Student: The site's most distinctive residue is a glutamate, hydrogen-bonded to the backbone of consecutive binder residues. It belongs to our target, a BolA/IbaG family iron-sulfur metabolism protein from Guyparkeria.

The target sequence is: MARQARVISDSRRPSSNPHDPEDLPQMTDNEIIELIQAELPDARVRPDGEGCNFRIAVTSSAFVGKSLLQQHQILNRILKPSLDSGELHAVTYDTRTPDS

The starting binder, a nanobody, is: DVQLVESGGGLVQAGGSLRLSCAASGFSVSNSILYWGRQAPGKGREWVSGIGLLLGITAYASSVKGRFTISRDNAKNTLYLQMNNLKPEDTALYYCVKRVLIRGGPGSRLRAVDYWGQGTQVTVSS

In silico complex, binder last:
Amino acid sequence: MARQARVISDSRRPSSNPHDPEDLPQMTDNEIIELIQAELPDARVRPDGEGCNFRIAVTSSAFVGKSLLQQHQILNRILKPSLDSGELHAVTYDTRTPDS
Amino acid sequence: DVQLVESGGGLVQAGGSLRLSCAASGFSVSNSILYWGRQAPGKGREWVSGIGLLLGITAYASSVKGRFTISRDNAKNTLYLQMNNLKPEDTALYYCVKRVLIRGGPGSRLRAVDYWGQGTQVTVSS
């Protein structure tokens, strides 16, 4: 079988200061976008925040026909590992369906 | 051991149709980030179509929307790309890709690792 090609990507940046016991891993905008688009490949995602606190605007066809609560539950499910780890702490969602 | 094997390419006249298959082994297509990419001669790689991890939401590049349909068959562990109304500009090597999002130890950033198939050639004559 032909060898599978692997793209090596290094988005890792050391963010911790060993002298700061409260320096937790922080999410970047790109990491939030990648996680959401993994489930919602049509999504337009605009994170706004710093540290572990974000407001995230998401437009996706997955929200059509769903209540606001259901829409937010989809995003919470997607981001659950990051919420459980504490990399995201306070998240507010602005969910919308596509314009057309 | 992740493997992706594309098939179904070939020579076809403009306006014709092909169905590409990507047989997967070493993982389940039903629980994976998967997409089709293509590379035309002398050009960079282009994302073509993707399907969501659990919810199965599909998305398409504007150049193929309305003509191409991505799907997966969990029983056969296979990803498909149905290509209709083919045009000469669709001529390319088509490959399926599994994207894995990896988080290292504490303080490490999320990174993407892509597993690519060998590709299957699609040639559309005018």

How should I read the comparisons?

Tutor: Every structure and binding outcome here comes from computation rather than experiment. Numbering is sequential along each chain, with no antibody scheme, which makes that glutamate Glu39. Each mutant is built on and compared with the best design so far, the template.

Student: Binder Gly107 grazes target Ser15 and Pro25, while Ala112, also in CDR3, has no steady contact. Does G107L with A112D reduce affinity?

Tutor: Yes, predicted affinity falls, so the template stays. The binder shifts, and neither new residue finds a lasting partner. Aspartate may be unwelcome near this acidic site, but the contacts don't establish a cause.

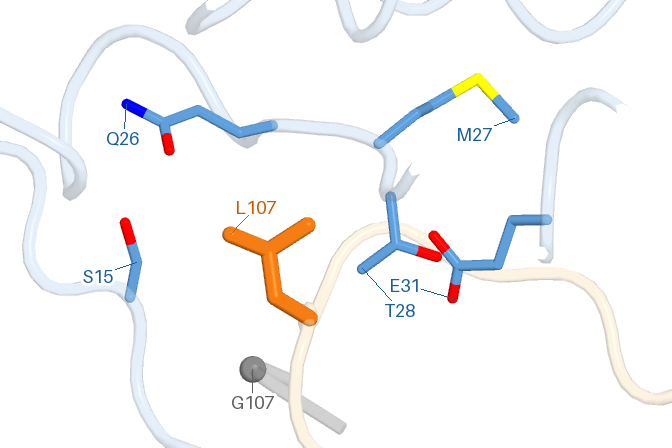
G107L near target Gln26 and Thr28, with the old binder overlaid on the new pose, the old residue gray, the new orange and the target blue. These views use one predicted model apiece and draw its polar contacts as dashes; only those that persist from model to model count as bonds in the text.

Student: Binder Gly52, in CDR2, brushes target Ala38, Glu39 and Pro41; Ser108, in CDR3, has no stable partner. How does G52K with S108Q change affinity?

Tutor: It probably lowers it greatly. No reliable binding arrangement emerges. Glycine this close to the target may leave no room for lysine.

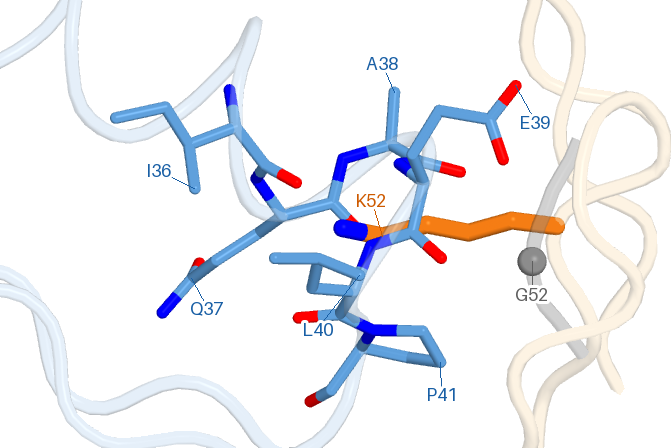
G52K overlaid on the template's pose, beside target Ala38, Glu39 and Pro41.

Student: Neither Arg111 nor Val113 in CDR3 steadily touches the target. With R111K and V113Y, does the binder become less sticky?

Tutor: No, it is predicted to be about equally sticky, and the template is kept. The pose moves, and Tyr113 only skims target Arg6, apparently adding little.

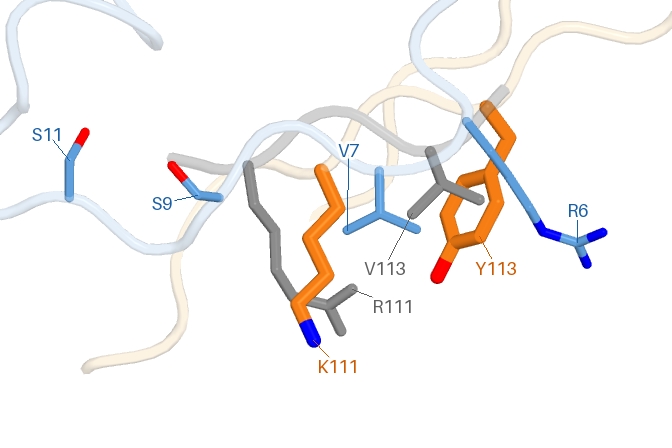
V113Y and R111K with target Arg6, Val7, Ser9 and Ser11.

Student: Ile33 in CDR1 rests on target Ala38, and Leu101 in CDR3 on target Glu34. Which binds more tightly, the I33M, L101F mutant or the template?

Tutor: The template, as modelled. The mutant cannot be placed with confidence. Branched aliphatic side chains may fit this helix better, though either substitution could be responsible.

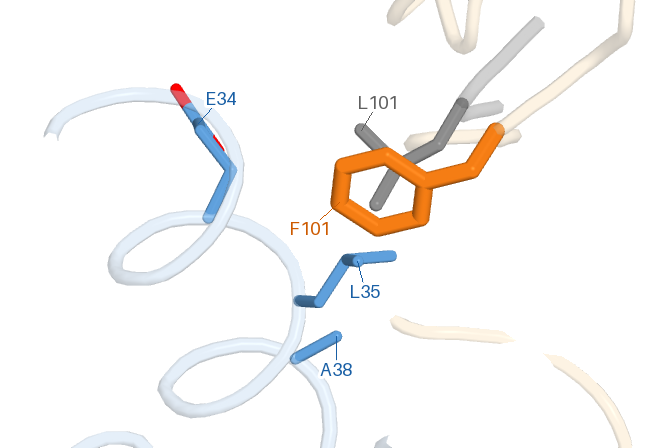
L101F overlaid on the template's pose, beside target Glu34, Leu35 and Ala38.

Student: Leu55 in CDR2 lies against target Glu39 and bonds to it through its backbone; Arg99 in CDR3 forms a salt bridge with target Glu34. Is L55M with R99N an improvement or a regression?

Tutor: Neither; predicted binding is on par, so it isn't adopted. In a shifted pose, Met55 keeps both Glu39 interactions and reaches target Arg77 and Ile78, while Asn99 hardly meets Glu34. Extra packing may offset the lost salt bridge.

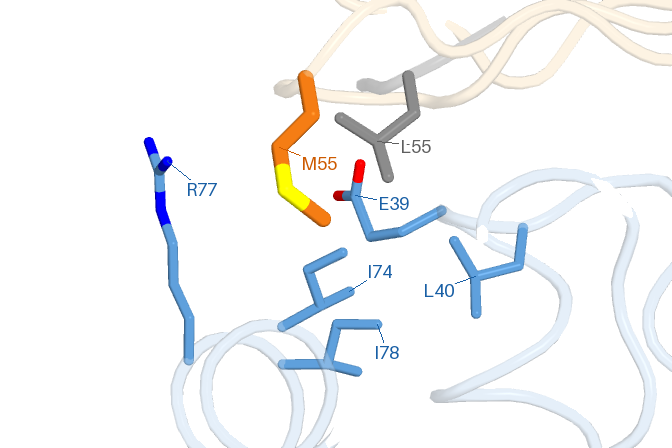
L55M with target Glu39, Arg77 and Ile78.

Student: Binder Leu55 holds target Glu39, and Arg109 in CDR3 leans on target Arg12 and Arg13. Does L55Q with R109S reduce affinity?

Tutor: Yes, computed affinity drops. The binder moves. Gln55 keeps the backbone bond and adds a hydrogen bond to target Arg77, but stops packing against Glu39. Ser109 merely brushes target Thr28 and Glu31. The new bond seems not to repay the lost packing.

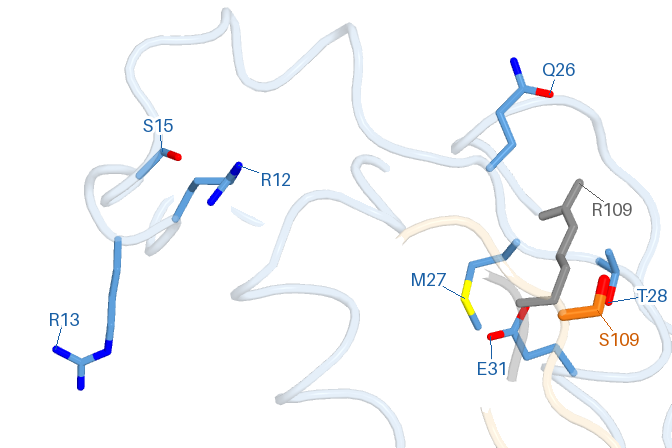
R109S with target Arg12, Arg13, Thr28 and Glu31.

Student: Binder Leu110 nestles against target Glu31, Glu34 and Leu35, with a backbone bond to Glu31. How does L110F, together with R109S again, change affinity?

Tutor: It probably lowers it. Phe110 keeps those contacts, but the pose shifts and binder Leu53 loses its backbone bond to target Ala38. Both mutants carrying R109S fare worse, which casts suspicion on it without isolating it.

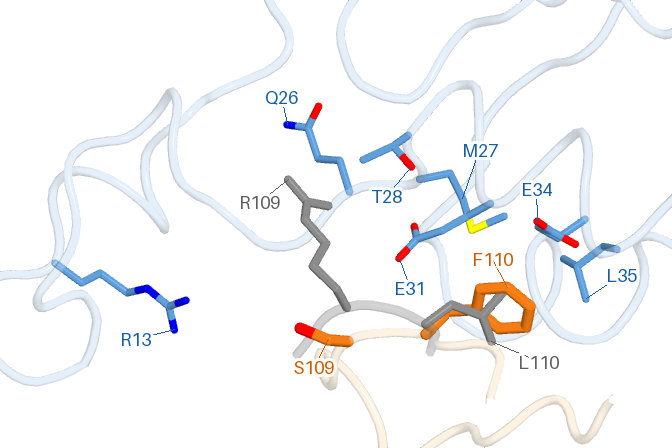
L110F and R109S with target Glu31, Glu34 and Leu35.

Student: In CDR2, Gly50 grazes target Pro41, while Leu53 contacts target Glu39 and makes backbone bonds to it and Ala38. With G50L and L53N, is the binder less sticky?

Tutor: Yes, far less, according to the prediction. No dependable complex appears. Leucine at 50 may crowd the approach to Pro41, or asparagine may disturb the loop's hydrogen bonding.

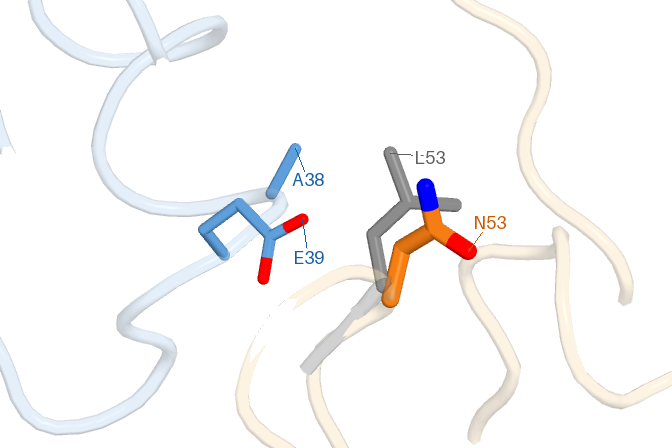
L53N overlaid on the template's pose, beside target Ala38 and Glu39.

Student: Ala59 in CDR2 sits against target Pro41 and Asp42, and binder Gly107 skims target Ser15 and Pro25. Which binds more tightly, the A59M, G107V mutant or the template?

Tutor: The template, by a wide predicted margin. The mutant's placement is uncertain. Methionine may be too long for that target loop, and valine may restrict a CDR3 turn that glycine permits.

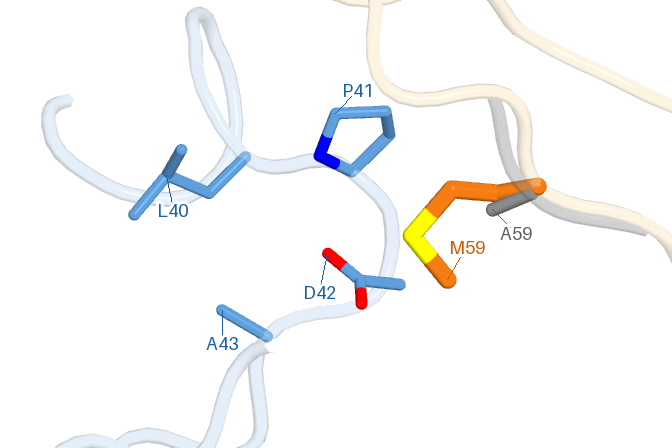
A59M overlaid on the template's pose, beside target Pro41 and Asp42.

Student: Binder Gly52 lightly meets the target around Glu39, and binder Leu110 grips the helix around Glu31. Is G52P with L110P an improvement or a regression?

Tutor: A large predicted regression, with no convincing pose. Proline constrains the backbone and lacks an amide hydrogen, so it could distort both loops and remove position 110's bond to Glu31.

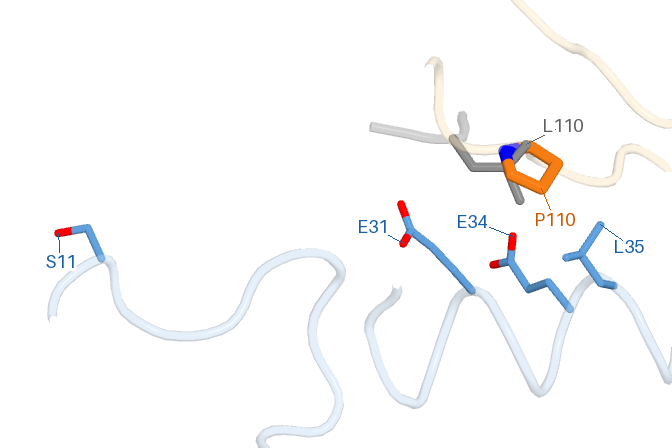
L110P with target Glu31, Glu34 and Leu35.

Student: Ile57 in CDR2 contacts target Leu40 and Ala62, and binder Gly52 still brushes target Glu39. Does G52E with I57Y reduce affinity?

Tutor: Yes, modelled affinity falls sharply, and no trustworthy arrangement is found. Lysine, proline and glutamate at 52 all accompany this result, suggesting a need for glycine's size or flexibility, although each comes with another substitution.

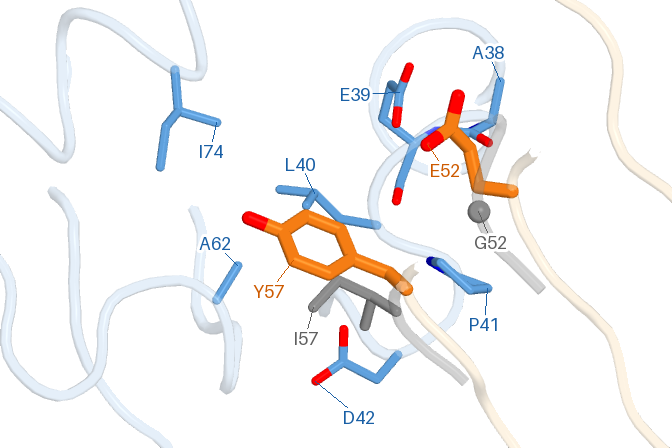
I57Y and G52E overlaid on the template's pose, near target Glu39, Leu40 and Ala62.

Student: Binder Leu53 rests on target Glu39 alongside its backbone bonds, and Asp114 in CDR3 touches target Val7. How does L53A with D114Y change affinity?

Tutor: It probably raises it, and this mutant becomes the template. In an adjusted pose, Ala53 keeps the backbone bonds to Ala38 and Glu39 without the packing, and Tyr114 has no steady contact. Leucine thus looks dispensable. Shedding a negative charge might help near an acidic site, but the contacts don't explain the gain.

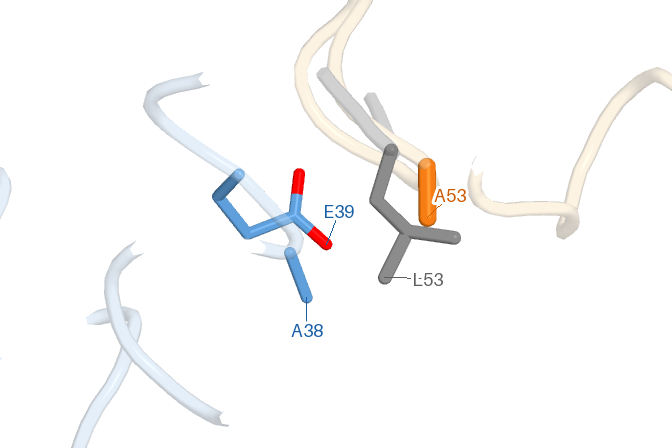
L53A with target Ala38 and Glu39.

Student: Binder Arg111 has no steady partner, and Ala112 now grazes target Glu34. With R111S and A112S, does the binder become less sticky?

Tutor: No, it is predicted to be stickier, and both substitutions carry forward. Ser112 hydrogen-bonds to Glu34, Ser111 brushes target Asn30 and Glu34, and binder Arg99 gains a bond to target Gln37. A small hydroxyl suits a nearby carboxylate, which plausibly helps, though R111S may contribute too.

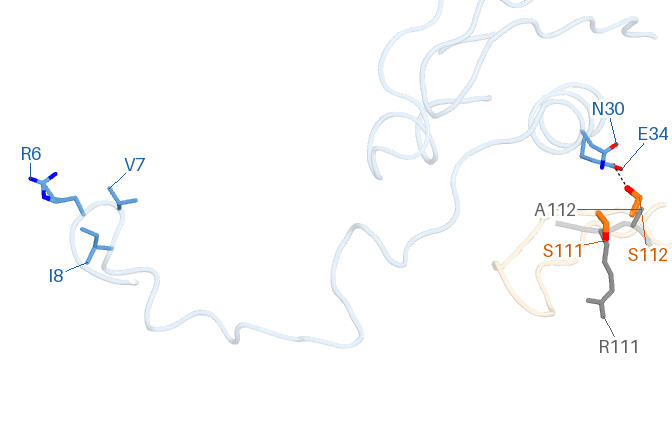
A112S and R111S with target Asn30 and Glu34.

Student: Ile102 and Gly104 in CDR3 make no lasting target contact. Which binds more tightly, the I102V, G104T mutant or the template?

Tutor: The mutant is expected to, so it becomes the template. Neither new residue holds the target, but binder Arg109 gains a salt bridge with target Glu31, and Ser112 a backbone bond to target Glu34. The substitutions may shape the loop so that its other residues engage better.

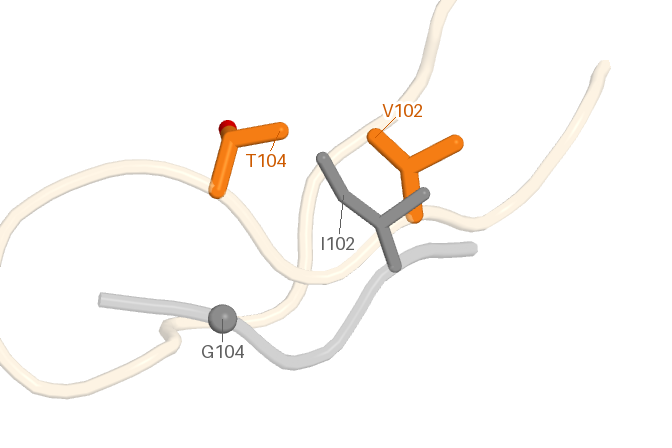
I102V and G104T, with no target residue close enough to draw.

Student: Binder Ala53 pairs backbone to backbone with target Ala38, and Ser112 bonds to target Glu34 through backbone and side chain. Is A53R with S112A an improvement or a regression?

Tutor: A large regression in computed binding. Arg53 adds a salt bridge and backbone bond to target Glu39, but Ala112 loses its Glu34 bonds. As the pose shifts, binder Leu101 leaves Ala38 and Leu110 leaves Glu34. The new charge pair apparently cannot compensate for loosening CDR3.

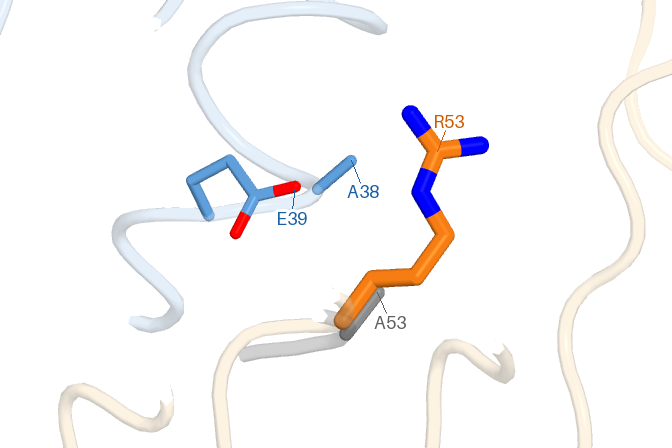
A53R with target Ala38 and Glu39.

Student: Binder Gly50 just reaches target Pro41, and Leu101 lies across target Glu34 and Ala38. Does G50Q with L101I reduce affinity?

Tutor: Yes, predicted affinity falls steeply. Gln50 presses on Pro41, and Ile101 moves to target Leu35. The shifted binder gains some CDR2 contacts, but loses the backbone bonds from its Ala53 to Ala38 and Leu55 to Glu39, plus framework Trp47's packing against target Asp42. As with G50L, bulk at 50 may push the binder out of register.

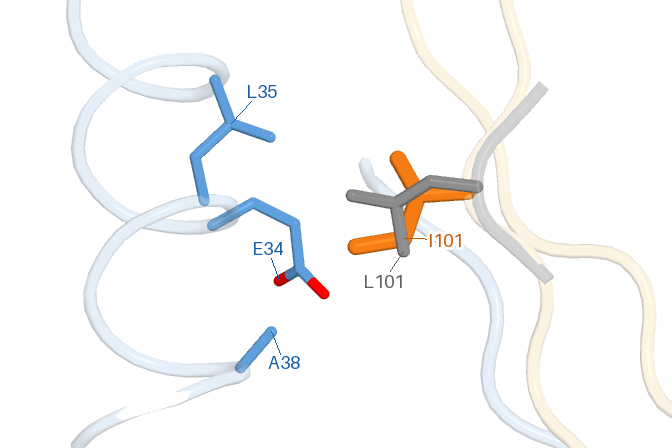
L101I near target Glu34, Leu35 and Ala38, with the old binder overlaid on the new pose.

Student: Tyr35 in CDR1 skims target Gln37 and Pro41. Binder Arg109 bonds to target Gln26's backbone, lies against Thr28 and pairs with Glu31. How does Y35F with R109P change affinity?

Tutor: It probably lowers it greatly. Phe35 loses contact, and Pro109 only grazes Thr28 and Glu31. The pose shifts, costing binder Leu101 and Leu110 some packing and Ser112 its backbone bond. Losing arginine is a plausible cause, consistent with the R109S mutants, though tyrosine's hydroxyl may also matter.

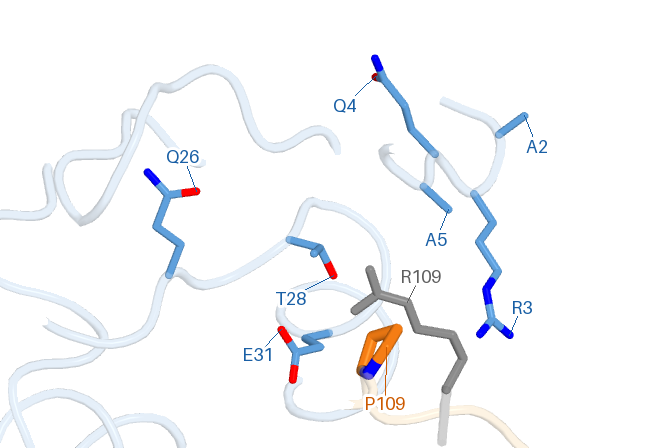
R109P with target Gln26, Thr28 and Glu31.

Student: Which design comes out best overall?

Tutor: The one carrying L53A, I102V, G104T, R111S, A112S and D114Y. Its predicted binding is far better than the starting design's, and its interface is confidently modelled.

Its sequence is: DVQLVESGGGLVQAGGSLRLSCAASGFSVSNSILYWGRQAPGKGREWVSGIGALLGITAYASSVKGRFTISRDNAKNTLYLQMNNLKPEDTALYYCVKRVLVRTGPGSRLSSVYYWGQGTQVTVSS

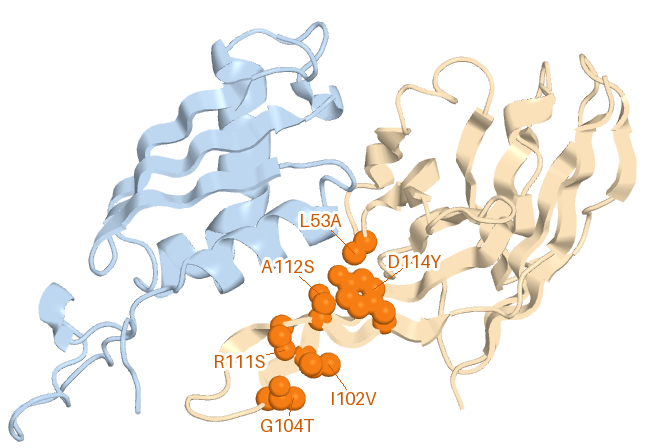
The whole final complex, target pale blue and binder pale orange, with side chains that differ from the start as orange spheres.

Student: So what does this target want from a binder?

Tutor: The predictions favor positive charges and hydrogen-bond donors along the target's acidic helix: binder Arg103 and Arg109 at Glu31, and Arg99 and Ser112 at Glu34. Beside them, aliphatic Ile33, Leu101 and Leu110 cover the helix from Glu31 to Ala38.

They also favor a closely fitted CDR2, with the backbone of binder positions 53 to 55 bonding to target Ala38 and Glu39. Alanine suffices at 53, and leucine or methionine suits 55. Binder Ile57, Ala59 and Trp47 cover the target loop from Leu40 to Asp42.

They disfavor replacing the binder's glycines at 50, 52 and 107, removing Arg109, putting proline at 109 or 110, and trading established hydrogen bonds for a new contact elsewhere. Because the substitutions come in pairs, each single-position preference remains an inference.